Designing an antibody Fv against a DUF2147 protein

The target is a DUF2147 domain-containing protein from Flavobacteriaceae. The site spans several strands and their neighbouring loops, with a mixture of aromatic, aliphatic, polar and charged side chains.

Target sequence: MKQLLLTFLCLITLISCAQNNDEIVGTWTVKNQYYEAEYEVVEYKGKFFGKIHYYNDGKNEYKGNNEKKDYFLTDVEKKGKKYINGKMYLPGGSYYEVIFTLKNKDKLEALMTVEGQPYKETWKRKKKK

Starting Fv: VH: QVQLQHSGGGLEQPGGSLRISCAASGFTYYTYVDSWVRQAPGKGLQWVSTISASGGDTHYADSVRGRFTVSRDTSKNMVYLQMNSLRVEDTALYYCVKKYLVRSFWGQGTLVTVSS VL: DIQMTQSPATLSVSPGETVTLSCRASQSVEIFLAWYRHKAGQAPMILVSGAKYRRSGAPARFSGSGYGTEFTLTITSLQSEDFAVYYCLQEDELPETFGQGTKVEVK

This is the structural model for those sequences.
Amino acid sequence: MKQLLLTFLCLITLISCAQNNDEIVGTWTVKNQYYEAEYEVVEYKGKFFGKIHYYNDGKNEYKGNNEKKDYFLTDVEKKGKKYINGKMYLPGGSYYEVIFTLKNKDKLEALMTVEGQPYKETWKRKKKK
Amino acid sequence: QVQLQHSGGGLEQPGGSLRISCAASGFTYYTYVDSWVRQAPGKGLQWVSTISASGGDTHYADSVRGRFTVSRDTSKNMVYLQMNSLRVEDTALYYCVKKYLVRSFWGQGTLVTVSS
Amino acid sequence: DIQMTQSPATLSVSPGETVTLSCRASQSVEIFLAWYRHKAGQAPMILVSGAKYRRSGAPARFSGSGYGTEFTLTITSLQSEDFAVYYCLQEDELPETFGQGTKVEVK
């Protein structure tokens, strides 16, 4: 009886740990010809949102403000292997529609719609020690 | 909206040096990727050099690597191409090209002539 | 570097005709291909980006198609300003590279 209960409790604990976070959640770095940045993707009520930790495009530098819910990326929904319906906001309030695909655990492809045309960008997971 | 002004072209001898520049006029919200593209007489368009928007990452065509240097002065909205050890085959109309995402803007070009 | 090959090298046609220009990449560039029209004495003008997306200011008679390594530009009802050289440009990776050009000239 004690051995069965111990085994059951361990199994429940393992299941809980395996279901904690969607793979898109975490901190992502971007470095391309236009800018470098660090973003954080979080989950809220079954959707995903993005915050800016750091951004620099050579003219402007921005460091995140923990005092506000300043999501530059909103309303991302998981559908199969893709993350759809995202809105990626620009300064001034307009946005690009964006779809994400996890290429692997550490590589996230952002496919934006810019003036009706696809434009892609690669985000790389920032690892903890 | 964005207007590009070329300057610094002219005639040089082989082995000489020349600096050409491109200035953006009007208001620019974005930092662009800047490229130089040239067209030699009777030839097609040839990419020469690119400098990234966010940093000092530079790229060069093999035919100019080690002789040409692309640079930017962000405070003046200027892009430069320093051309050293000039050769006759560097004779061309040189365009500056600014790109942001799907948009591109071309200058009218400046002529560089290299002849003895 | 990705090599871009255009065909034909020269095309002799009359105003009002419909023409199709071809561009081939040495490796897949997916949709990341642009078409330019270049008239002598002017800066190159972008017509199409993303293989098929006509840019603002480009006339409706221009249409692009293709994916991967094979691309076309179709010009319907050629106008006098369309007698020029046309370039494809791959925008998938650096360095961005041009095709050698197709000259469209009056017959």

All structures and binding effects described here are computed predictions, not measurements. Binder residues are marked VH or VL and numbered sequentially along each chain, not by an antibody convention. Each trial is compared with the working design, the best so far.

Trial 1 makes the swap VL Leu94Glu in CDR-L3, and the model expects binding to rise. Leucine rests against target Gln33, and glutamate keeps that contact while adding a hydrogen bond. A polar partner for the glutamine plausibly helps, though contacts also shift elsewhere, including a new salt bridge from VL Glu30 to target Lys103. The swap enters the working design.

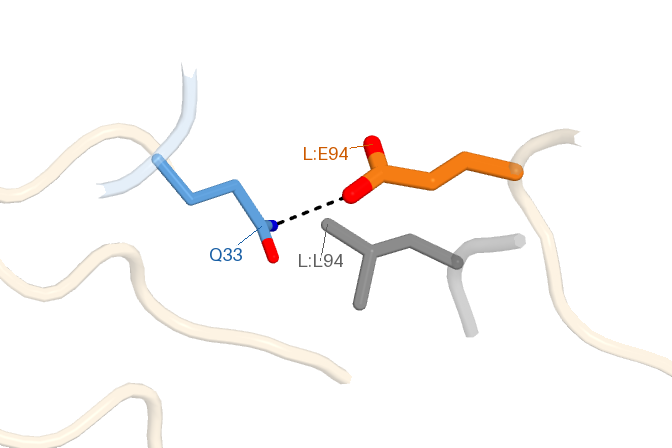
VL Leu94Glu beside target Gln33, with the old side chain gray, the new one orange and the target blue. Each close-up shows one of several predicted models, with close polar atoms joined by dashes; the text goes by what most predictions agree on, which may be fewer bonds.

Trial 2 combines VH Ala53Val in CDR-H2, VH Lys99Gly and Ser104Pro in CDR-H3, and VL Glu94Leu. Predicted binding is far weaker. Beforehand, VH Ala53 and Lys99 make backbone hydrogen bonds with target Gln33 and Tyr34 respectively, while VH Ser104 has no consistent partner. The variant cannot be placed reliably on the target. Glycine and proline together might disturb CDR-H3, but no single swap can be blamed, and none is kept.

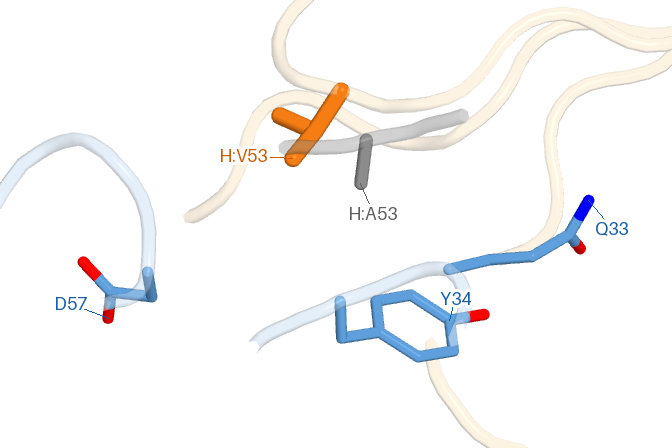
VH Ala53Val near target Gln33, Tyr34 and Asp57, with the variant superimposed on the earlier design's pose.

In trial 3, VH Arg103Asn in CDR-H3 produces looser modelled binding than the working design. Arginine forms a salt bridge with target Glu115, whereas the shorter, neutral asparagine offers a hydrogen bond. That seems an incomplete substitute for charge pairing, so arginine stays.

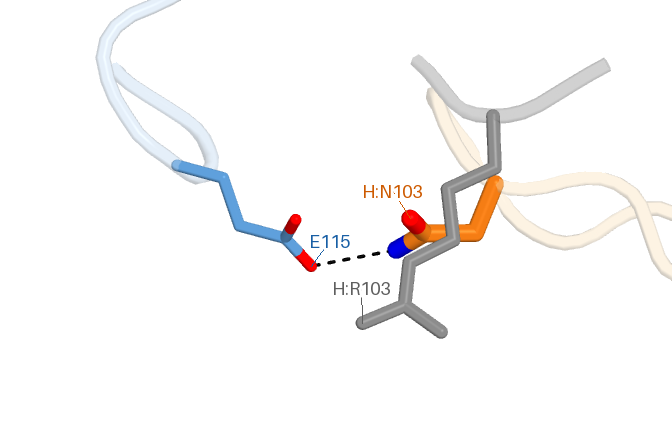
VH Arg103Asn beside target Glu115.

Trial 4 tries VH Arg103Met, and the model expects binding to fall sharply. Methionine lies against target Glu115 but supplies neither a charge nor a hydrogen-bond donor. The series suggests that this carboxylate prefers a positive partner, makes do with a polar one and is poorly served by packing alone. Arginine stays again.

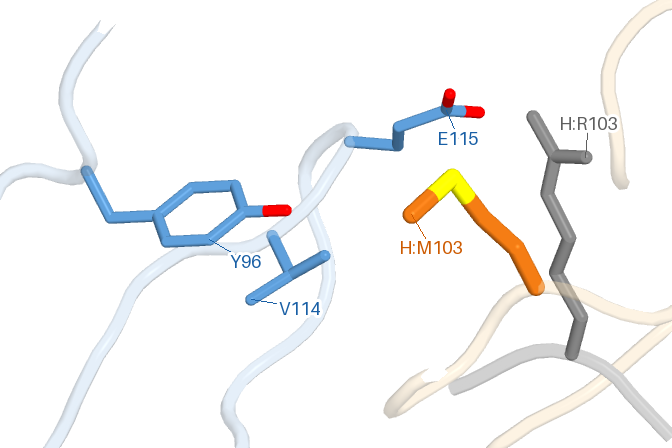
VH Arg103Met with target Tyr96, Val114 and Glu115.

Trial 5 takes VH Ala53Val alone, and predicted binding is weaker. Like alanine, valine pairs its backbone with that of target Gln33 and touches Tyr34. Its neighbour VH Ser54, however, loses its contacts with both residues, so the branched side chain may be nudging CDR-H2 out of position. Alanine is retained.

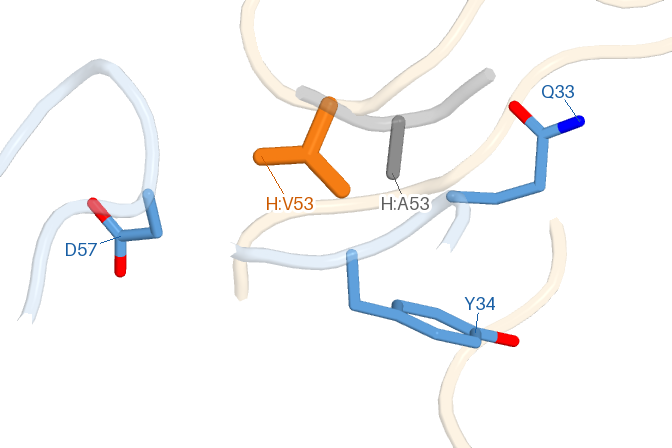
VH Ala53Val with target Gln33, Tyr34 and Asp57.

In trial 6, the framework swap VL Ser49Asp gives looser computed binding. Serine hydrogen-bonds to target Gln117, while aspartate hardly engages it. A small hydroxyl that can either donate or accept a hydrogen bond probably fits here better than a carboxylate, which is costly to strip of water. The swap is dropped.

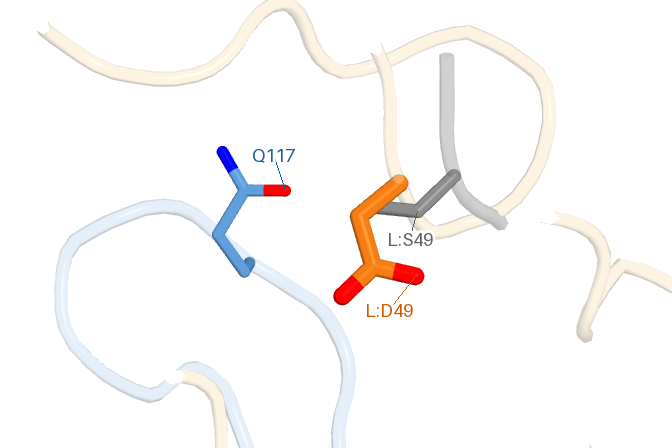
VL Ser49Asp beside target Gln117.

Trial 7 brings together VH Thr31Lys in CDR-H1, VH Gly56Arg in CDR-H2, VL Tyr53Ile in CDR-L2 and the reversion VL Glu94Leu. The model expects binding to rise. VH Thr31 only grazes target Tyr34 and Lys59, whereas the longer lysine packs against Lys59. VH Arg56 forms a salt bridge with target Glu36, where glycine has no stable contact. VL Ile53 covers target Gln117 as well as the Pro118 that tyrosine touches, and VL Leu94 stays against target Gln33 without glutamate's hydrogen bond. The added packing and charge pairing may outweigh that loss, but the credit cannot be divided. All four swaps go forward.

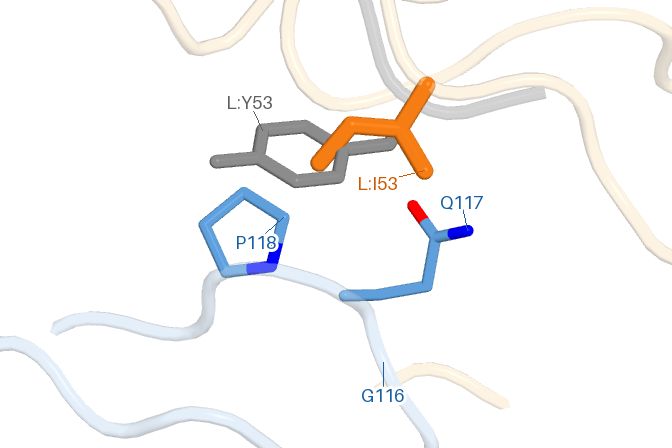
VL Tyr53Ile with target Gly116, Gln117 and Pro118.

Trial 8 makes VH Ser54His, Arg56Met and Asp57Thr in CDR-H2, with VL Gly50Leu in CDR-L2. Binding afterwards is predicted to be much weaker. Where serine makes only glancing contact, VH His54 hydrogen-bonds to the backbone of target Asn32 and Gln33 and packs broadly around Tyr34. VL Leu50 settles on target Pro118, which glycine only skims, and VH position 57 remains peripheral. But VH Met56 trades the salt bridge with target Glu36 for simple packing, VH Leu101 loses its packing against target Tyr34, and VH Val102 leaves target Val114 and Tyr119. The new contacts may come at the expense of more valuable ones. The set is discarded.

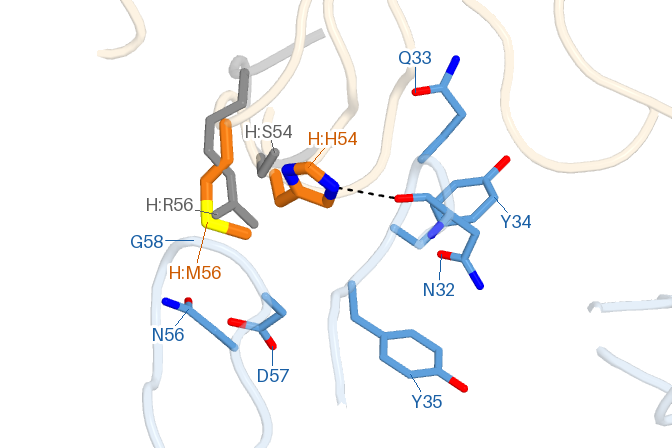
VH Ser54His and Arg56Met with target Asn32 through Tyr35 and Asn56 through Gly58.

In trial 9, VH Tyr100Pro in CDR-H3 produces roughly equivalent modelled binding. Both side chains merely brush target Tyr34, so the aromatic ring appears dispensable. VH Tyr30 gains contacts with target Asp57 and Lys59 without a clear net benefit, and the working design is unchanged.

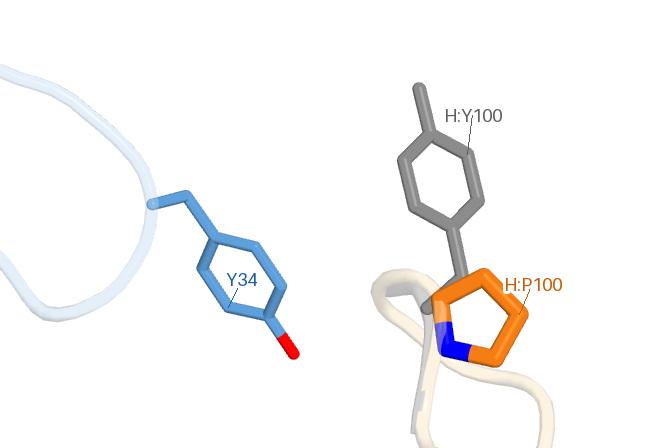
VH Tyr100Pro near target Tyr34.

Trial 10 makes VH Val33Pro in CDR-H1, and the model expects binding to fall steeply. Proline sits against target Gln33 and Tyr34 just as valine does, so the local contacts do not explain the loss. Farther away, VH Val102 loses target Tyr119 and VL Ile53 loses target Pro118. Proline's constrained backbone and missing amide hydrogen may alter how the Fv sits. Valine remains.

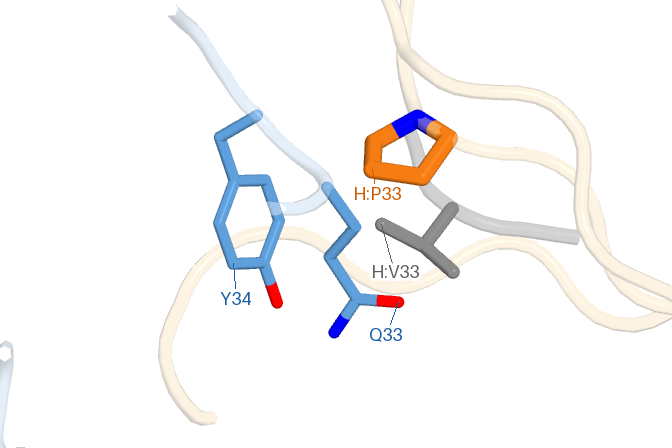
VH Val33Pro with target Gln33 and Tyr34.

Trial 11 tries VH Tyr100His, and predicted binding is about the same. Histidine makes as little contact with target Tyr34 as tyrosine does, which again suggests that the ring contributes little directly. Elsewhere, VL Phe32 gains contact with target Pro118 as VL Ile53 loses it. The swap is not adopted.

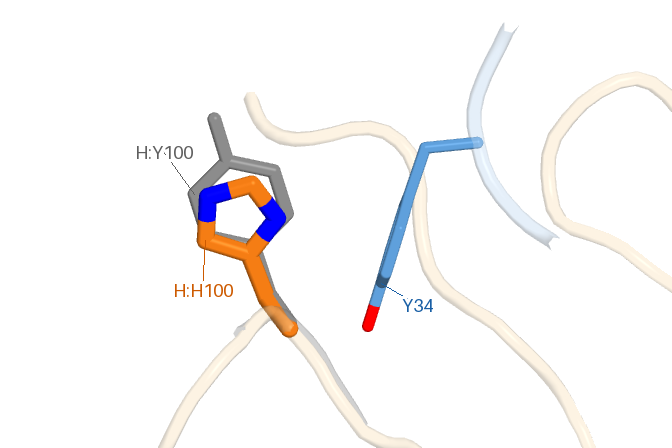
VH Tyr100His near target Tyr34.

In trial 12, VL Leu94Phe gives much looser computed binding. Leucine packs against target Gln33, but with phenylalanine the model finds no trustworthy arrangement of the complex. Since both leucine and glutamate are accommodated here, the bulky, rigid ring is a likely difficulty. Leucine is kept.

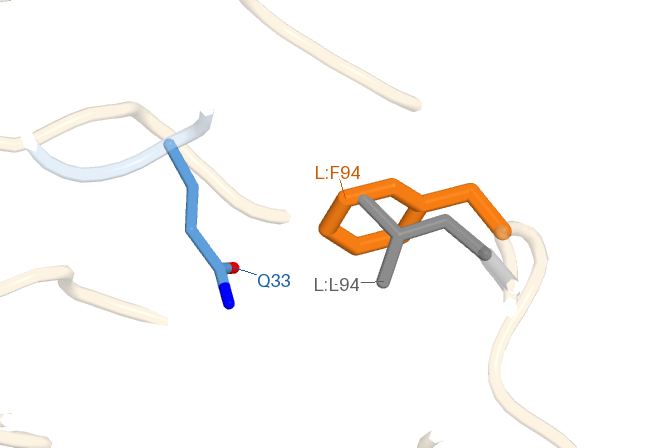
VL Leu94Phe with target Gln33.

Trial 13 combines VH Ser54Asp with VL Ser49Ile, Ile53Val and Asp92Ser, and the model expects a large fall in binding. In the working design, VL Ser49 hydrogen-bonds to target Gln117, VL Ile53 lies over Gln117 and Pro118, and VL Asp92 in CDR-L3 forms a salt bridge with target Lys120. VH Ser54 is marginal. The variant's placement is too uncertain to read new contacts. Disturbing several VL interactions at once could account for the result, though no swap is isolated. None is carried forward.

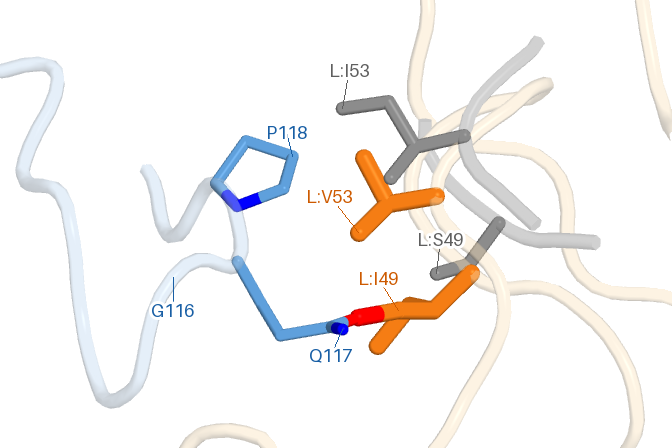
VL Ile53Val and Ser49Ile with target Gly116, Gln117 and Pro118.

Trial 14 makes VH Tyr100Val, and predicted binding is stronger. Valine, like tyrosine, scarcely meets target Tyr34. The gains appear at VH Tyr30, which hydrogen-bonds to target Asp57 and packs against Asp57 and Lys59. Proline at VH position 100 brings similar gains without improvement, so these contacts are not a full explanation. The beta-branched valine may favor a useful loop shape. It joins the working design.

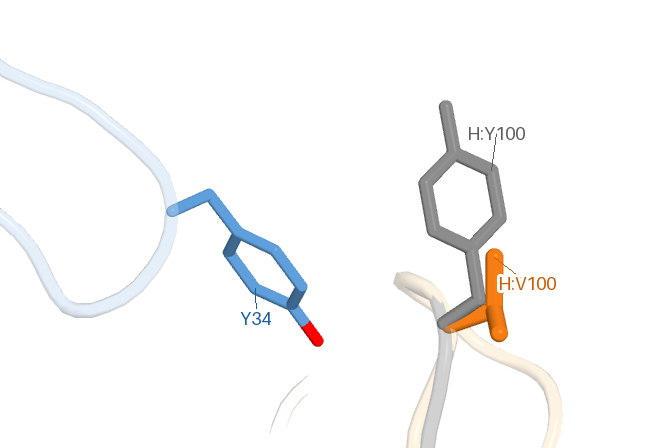
VH Tyr100Val near target Tyr34.

In trial 15, VH Leu101Asp in CDR-H3 produces far looser modelled binding. Leucine nestles among target Tyr34, Tyr96, Val114 and Tyr119 and makes a backbone hydrogen bond with Tyr34. Aspartate retains only the contacts with Val114 and Tyr119, and probably pays heavily for putting a charge in this largely hydrophobic patch. Leucine stays.

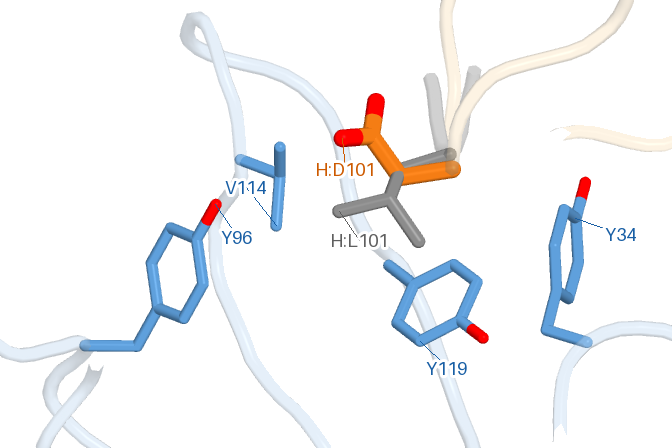
VH Leu101Asp among target Tyr34, Tyr96, Val114 and Tyr119.

The best design overall comes from trial 14 and is predicted to bind far better than the starting Fv. It carries VH Thr31Lys, Gly56Arg and Tyr100Val with VL Tyr53Ile, while VL position 94 is back to its original leucine.

Final Fv: VH: QVQLQHSGGGLEQPGGSLRISCAASGFTYYKYVDSWVRQAPGKGLQWVSTISASGRDTHYADSVRGRFTVSRDTSKNMVYLQMNSLRVEDTALYYCVKKVLVRSFWGQGTLVTVSS VL: DIQMTQSPATLSVSPGETVTLSCRASQSVEIFLAWYRHKAGQAPMILVSGAKIRRSGAPARFSGSGYGTEFTLTITSLQSEDFAVYYCLQEDELPETFGQGTKVEVK

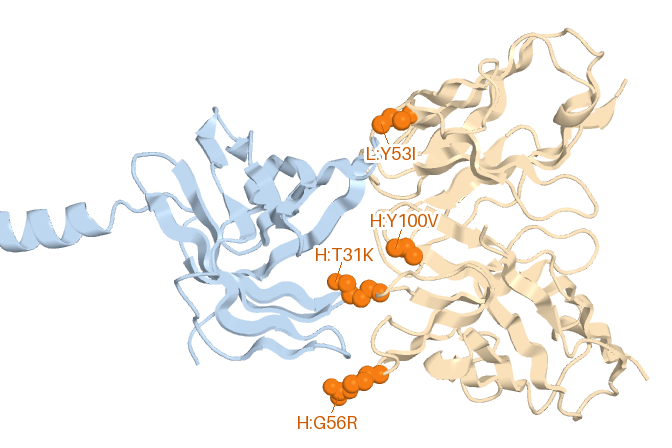
The final complex, with the target pale blue, the binder pale orange and the side chains that differ from the start as orange spheres.

The predictions favor a hydrophobic CDR-H3 tip with polar contacts around it. VH Leu101 and Val102 between them cover target Tyr34, Tyr96, Val114 and Tyr119, while VH Arg103 supplies a positive charge for target Glu115. Valine fares best of the residues tried at VH position 100, apparently indirectly. Compact VH Val33 and Ala53 suit the target's Gln33 and Tyr34 loop, and VH Tyr30 and Lys31 add packing and hydrogen bonds around target Asp57. The VH Arg56 salt bridge is not among the final contacts, so its importance is uncertain.

On the VL side, the favored design offers the small hydroxyl of Ser49 to target Gln117 and the aliphatic Ile31 and Ile53 to target Pro118. Acidic VL Glu30 and Asp92 pair with target Lys103 and Lys120, though neither is tested alone, and VL position 94 accepts leucine or glutamate. The predictions argue against aspartate at VH 101 or VL 49, a neutral residue at VH 103, proline at VH 33, and extra bulk at VH 53 or VL 94. They also suggest that added contacts at the edge are a poor trade if CDR-H3 loses its packing.